Scientist: The target is a DUF7344 domain-containing protein from Natronoarchaeum.

Target sequence: MQSGLNGGDDQTHSPELTPGRVFEVLESSRRRHVLSILRQRSCELSNAELAATVAVREGDYDCPTDVDEDRLRQVQLSLHHVHLPKLESVGLIERSRGDAQTVALAGDLGPLEPGLDARQTGEQREYYTN

Starting minibinder: SELREEIGQVFLKFLEVVERREQSGEPIDESLFEAFERELEEVAERYPSEDARRKVEIMKEVLREMVRSLAQ

In silico complex, binder last:
Amino acid sequence: MQSGLNGGDDQTHSPELTPGRVFEVLESSRRRHVLSILRQRSCELSNAELAATVAVREGDYDCPTDVDEDRLRQVQLSLHHVHLPKLESVGLIERSRGDAQTVALAGDLGPLEPGLDARQTGEQREYYTN
Amino acid sequence: SELREEIGQVFLKFLEVVERREQSGEPIDESLFEAFERELEEVAERYPSEDARRKVEIMKEVLREMVRSLAQ
Repeated sequence: MQSGLNGGDDQTHSPELTPGRVFEVLESSRRRHVLSILRQRSCELSNAELAATVAVREGDYDCPTDVDEDRLRQVQLSLHHVHLPKLESVGLIERSRGDAQTVALAGDLGPLEPGLDARQTGEQREYYTN
Repeated sequence: SELREEIGQVFLKFLEVVERREQSGEPIDESLFEAFERELEEVAERYPSEDARRKVEIMKEVLREMVRSLAQ
């Protein structure tokens, strides 16, 4: 690595998952749920579908239709204003530019993978058998 | 921030140990969690604030749950 006073001054650096950014992502259980859900589904989800799934995972609900409407709205607002922008800013998700508002993983989750599983286990007995 | 970087570094070191143990078959158990819990407590000592205490406790819970999940 180098050193040099002027090495590498025009390098393209993508938003890297520095240790601090890794912790910033992991520090919110809601952000961990978002990433885990997107990984599980392996496809784009609408913002509404994502919020409903997050609310189910955070609460003790059997299915999305059981989620209290006020709780669902609170989840929707926090995803829209806080969590999705933060995840997008560190390069972990992509949001649709079209008319449908969808979200998908932008690529490999890397060091975040094990931290997401810990939150899944915290809900381990909440098993869907549909 | 420097606090988040230090907490993140503890997490990444924990991950390296976990991955190595999974590949070698060495157990992931409570003693591993306790070693990293001590490292996190040292971070809280370097940053004595309510914010740092709260962040350290969050990461301790994340690590605790990971160990519980990975234990056979």

Colleague: All structures and binding effects here are model predictions, with no experiment behind them.

Scientist: What does F11K do in the binder's first helix?

Colleague: It is predicted to diminish binding sharply. Phe11 rests against the target's Val22, Leu26 and Gly115, and with lysine the model cannot place the binder reliably. A charge probably suits this nonpolar patch poorly. The starting sequence remains the working design.

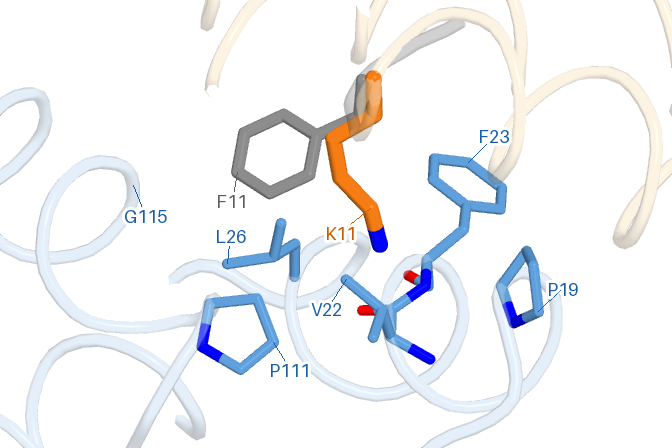
F11K overlaid on the earlier pose near Val22, Leu26 and Gly115, with the old side chain gray, the new one orange and target residues blue. In every panel, a dashed line is a polar contact in that particular model; the discussion ignores those that don't recur across predictions.

Scientist: What about L15Q with A71S?

Colleague: The pair is predicted to be beneficial and becomes the working design. Leu15 lay against the target's Pro111 and Pro114; glutamine keeps the Pro114 contact and hydrogen-bonds to Pro111's backbone, while binder Met66 loses target Ala118. Position 71, in the third helix, makes no lasting contact either way. The new bond may help, but neither substitution is tested alone.

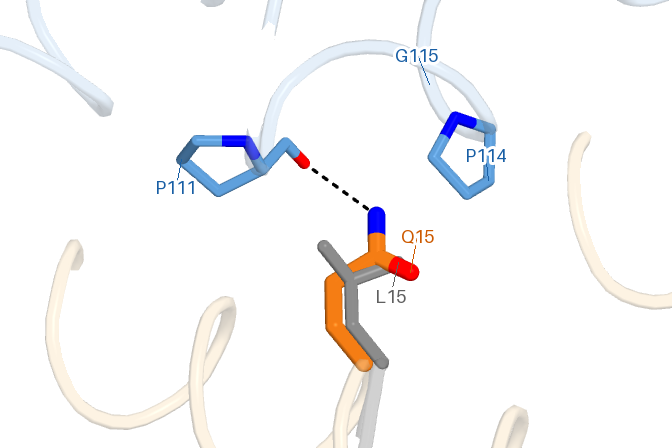
L15Q beside target Pro111, Pro114 and Gly115.

Scientist: And E5R, early in the first helix?

Colleague: That variant is far less likely to bind, by the model, and is dropped. Glu5 touches the target's Pro19 and Gly20 and hydrogen-bonds to Gly20's backbone. Arginine yields no dependable pose, perhaps because its side chain cannot accept that bond as a carboxylate can.

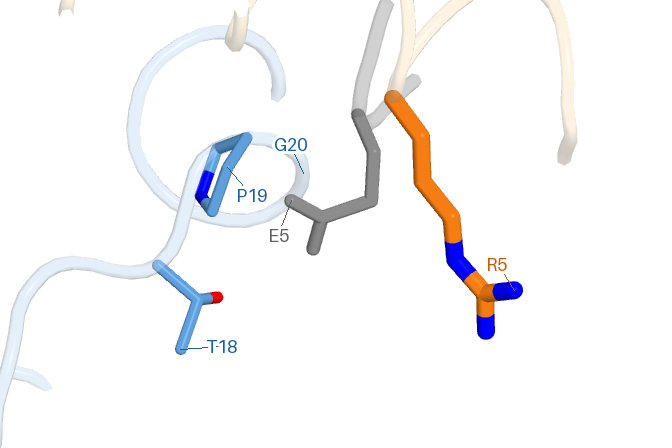
E5R near target Thr18, Pro19 and Gly20.

Scientist: Suppose E5D comes with L12E?

Colleague: The prediction is strongly deleterious, so neither is kept. The binder shifts, and the shorter Asp5 only grazes target Pro19 and Gly20, without the hydrogen bond. Leu12 covered target Pro19 and Pro111, whereas Glu12 just brushes Pro19. Shorter reach or a charge between prolines could each be responsible.

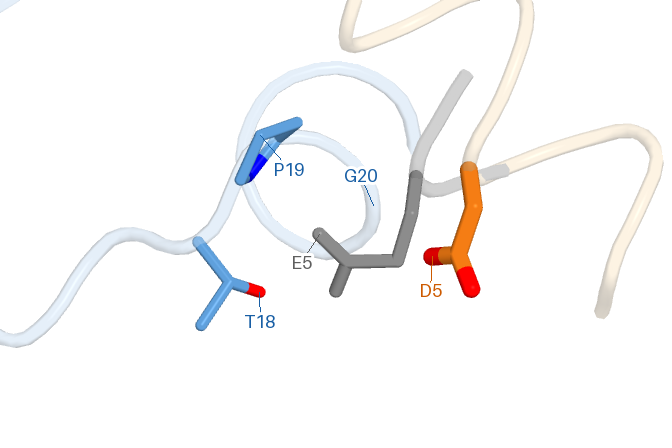
E5D near target Thr18, Pro19 and Gly20.

Scientist: How do E5P and F11L fare?

Colleague: Predicted binding falls steeply, with no trustworthy pose, and both are discarded. Proline cannot reproduce Glu5's bond to target Gly20, and leucine offers target Val22 and Leu26 less surface than phenylalanine. Their effects cannot be separated.

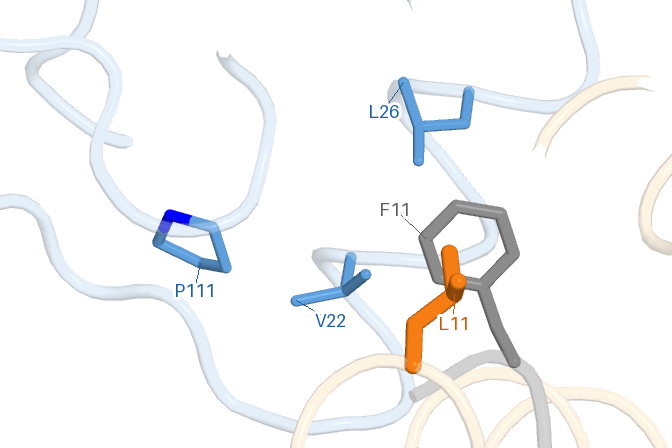
F11L beside target Val22, Leu26 and Pro111.

Scientist: What of E65D and Q72S, toward the binder's end?

Colleague: They are predicted to be neutral, leaving the working design unchanged. Glu65, in the third helix, only skims target Ala118, and aspartate makes no persistent contact. Neither does either residue at the terminal position 72, so there seems little to lose.

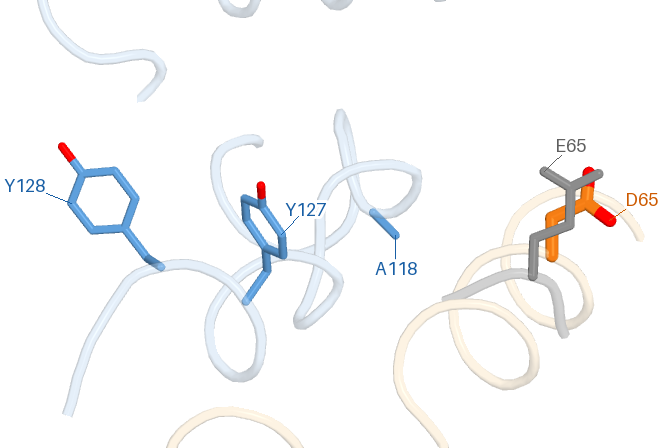
E65D with target Ala118, Tyr127 and Tyr128.

Scientist: And E5M with K55E?

Colleague: These are predicted to be highly deleterious and are dropped; no reliable pose emerges. Methionine lacks Glu5's carboxylate for bonding to target Gly20. Lys55, in the third helix, leans on target Phe23 and forms a salt bridge with Glu27, which a glutamate might instead repel.

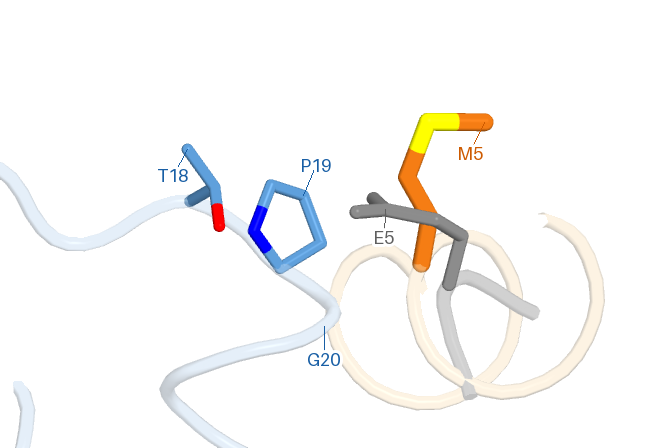
E5M near target Thr18, Pro19 and Gly20.

Scientist: What does K55Y do alone?

Colleague: It is predicted to diminish binding greatly, so lysine stays. The model finds no convincing placement. Tyrosine cannot form the salt bridge to target Glu27, and its ring may fit badly where the flexible lysine lies along Phe23.

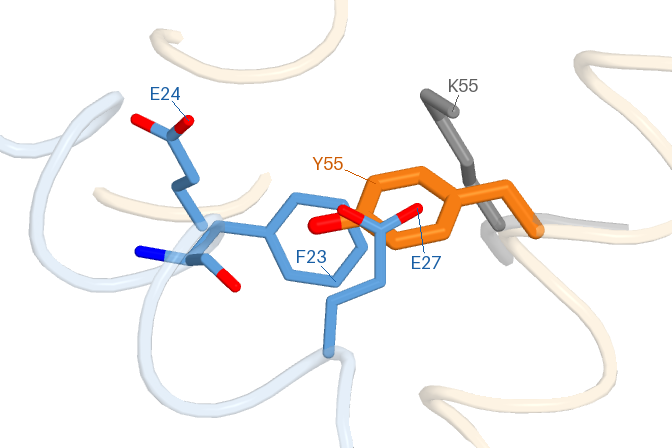
K55Y overlaid on the earlier pose by target Phe23, Glu24 and Glu27.

Scientist: How about E61S and S69W in that helix?

Colleague: The variant is less likely to bind, by the model, and is set aside. Position 61 has no stable contact before or after. Trp69 keeps serine's contact with target Ala118 and adds Arg119, while binder Lys55 loses its salt bridge. The contacts leave the cause uncertain.

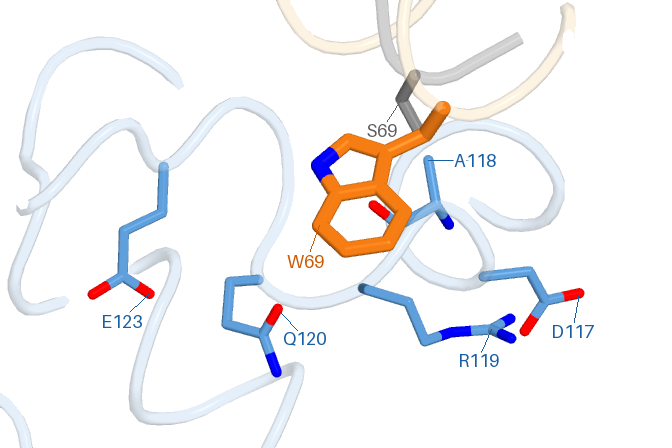
S69W near target Asp117, Ala118 and Arg119.

Scientist: What happens with E5Q and I58Y?

Colleague: A large loss of binding is predicted, without a credible pose, so neither carries forward. Glutamine keeps Glu5's shape but removes its charge, possibly weakening the bond to target Gly20. Tyrosine adds bulk where the third helix's Ile58 meets target Glu27. Either could matter.

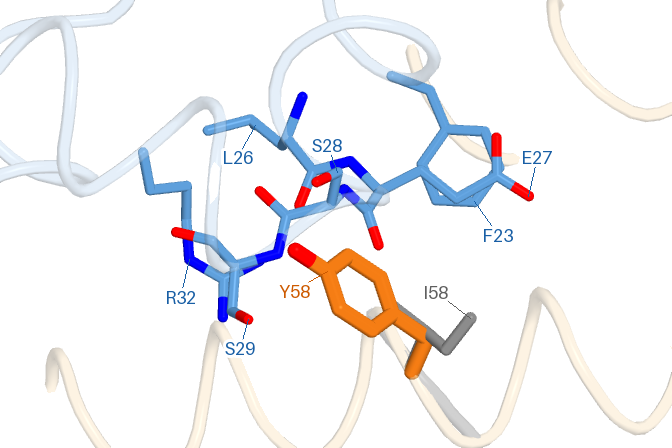
I58Y overlaid on the earlier pose near target Phe23, Leu26 and Glu27.

Scientist: And R4H with K55N?

Colleague: Together they are predicted to be deleterious and are not kept. In the first helix, His4 retains arginine's contact with target Phe23 and adds a hydrogen bond to Glu24. Asn55 still touches Phe23 but forfeits the Glu27 salt bridge, while binder Glu65 gains target Arg119. Replacing lysine may be the cost, given K55Y.

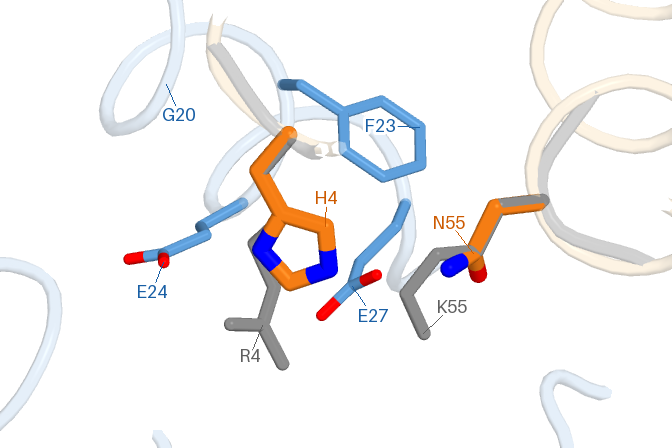
R4H and K55N near target Phe23, Glu24 and Glu27, with the old binder overlaid on the new pose.

Scientist: What if R4H accompanies F11Y?

Colleague: This pair is predicted to boost binding and joins the working design. His4 contacts target Gly20, Phe23 and Glu24, hydrogen-bonding to the last. Tyr11 keeps a ring against target Val22 and Leu26 and adds a hydrogen bond to Pro111's backbone. Either substitution might drive the gain. Meanwhile, binder Gln15 loses its own Pro111 bond and Lys55 its salt bridge, so that bridge appears dispensable here.

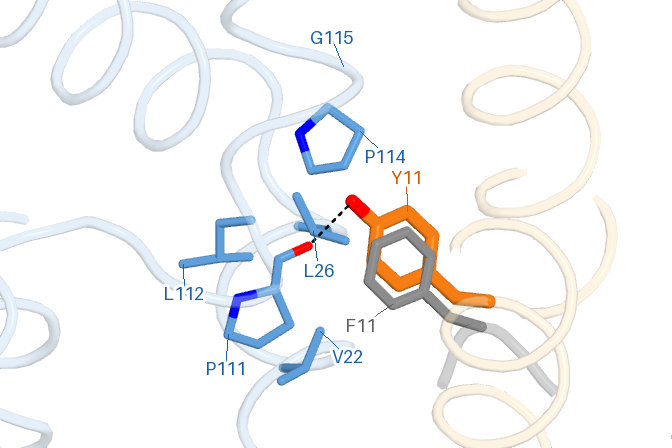
F11Y among target Val22, Leu26, Pro111 and Gly115.

Scientist: What do E5P and L12P do?

Colleague: They make binding much less likely, by the model, and are rejected. No dependable pose remains. Glu5's hydrogen bonds to target Thr18 and Gly20 cannot survive, and Leu12 is no longer there to cover Pro19 and Pro111. Prolines may also distort the first helix.

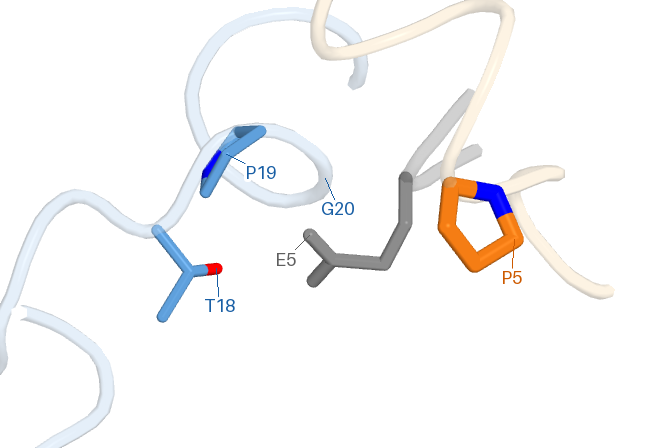
E5P overlaid on the earlier pose by target Thr18, Pro19 and Gly20.

Scientist: And E39K, in the second helix?

Colleague: Predicted binding is essentially unchanged, and Glu39 stays. Neither residue keeps contact with the target, which probably explains why reversing the charge is tolerated.

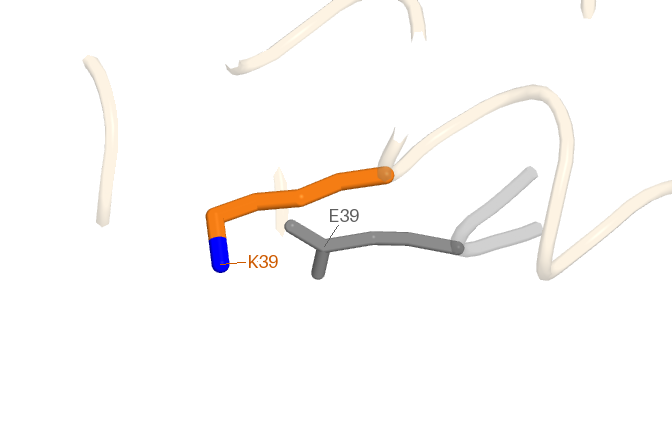
E39K, with no target residue near enough to draw.

Scientist: How does Q15M with M66S compare?

Colleague: It is predicted to be neutral and is not adopted. Met15 touches target Pro114 as glutamine did. In the third helix, Ser66 trades methionine's contacts with Pro114 and Gly115 for a hydrogen bond to Pro114's backbone, possibly an even exchange.

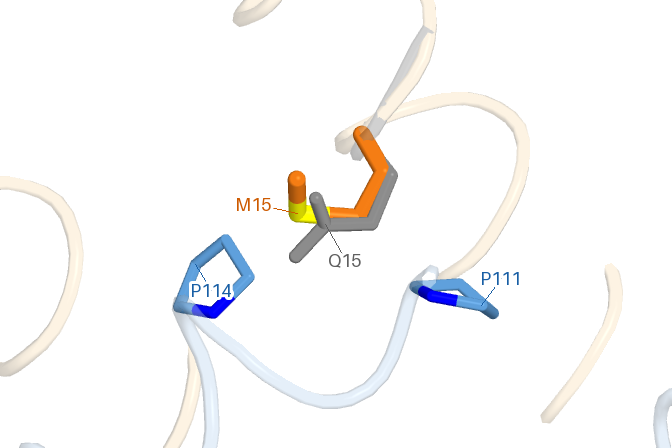
Q15M by target Pro111 and Pro114, with the old binder overlaid on the new pose.

Scientist: What about Q15L?

Colleague: Restoring leucine is predicted to be beneficial, and it enters the working design. It covers target Pro111 and Pro114, where glutamine now reached only Pro114. Binder Glu65 also gains target Ala118, while Met59 loses Leu26. With Tyr11 bonding to Pro111's backbone, nonpolar packing may now be more useful at position 15.

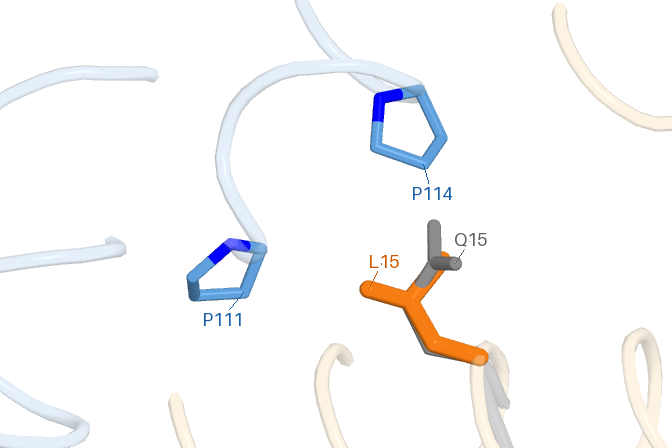
Q15L by target Pro111 and Pro114, with the old binder overlaid on the new pose.

Scientist: And I58F with Q72K?

Colleague: The predicted effect is neutral, so the working design stands. Phe58 extends isoleucine's contact with target Glu27 to Phe23, Leu26, Arg32 and Arg119, and binder Val62 and Glu65 gain Arg119 and Gly122, respectively. However, Lys72 brings a positive charge near target Arg125, where glutamine made no lasting contact. Repulsion might offset the extra packing.

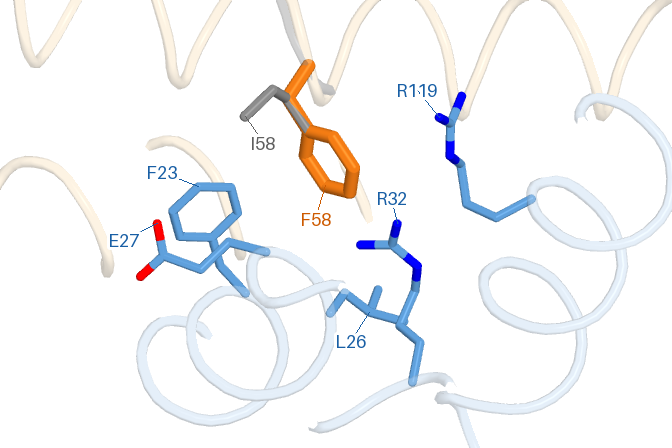
I58F among target Phe23, Leu26, Glu27, Arg32 and Arg119, with the old binder overlaid on the new pose.

Scientist: Which design is best overall?

Colleague: The one carrying R4H, F11Y and A71S, with Leu15 restored. It is predicted to bind far better than the start, with a confidently modelled interface.

Final sequence: SELHEEIGQVYLKFLEVVERREQSGEPIDESLFEAFERELEEVAERYPSEDARRKVEIMKEVLREMVRSLSQ

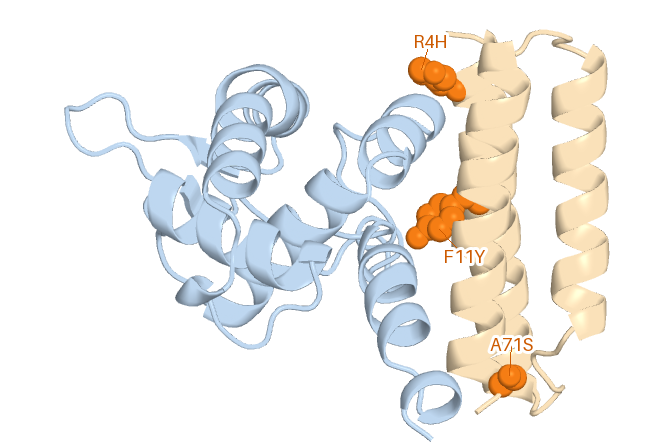
The final complex, with the target pale blue, the binder pale orange and side chains differing from the start as orange spheres.

Scientist: What does this target want from a binder?

Colleague: The predictions favor a first helix with glutamate at position 5, bonding to target Gly20's backbone. Every variant replacing it does far worse, though only arginine is tested alone. They favor an aromatic ring at 11 against target Val22 and Leu26, with tyrosine also reaching the Pro111 and Gly115 backbones. Leucines at 12 and 15 cover target Pro19, Pro111 and Pro114. Histidine at 4 bonds to target Glu24, though its benefit appears only alongside Tyr11.

Around target Phe23, the favored design keeps Ile7, Met59 and the long, flexible Lys55. Binder positions 39, 65, 66 and 72 look more forgiving. The predictions argue against lysine at 11, tyrosine at 55 and, less directly, charge at 12 or prolines in the first helix. Added contacts alone do not guarantee better predicted binding.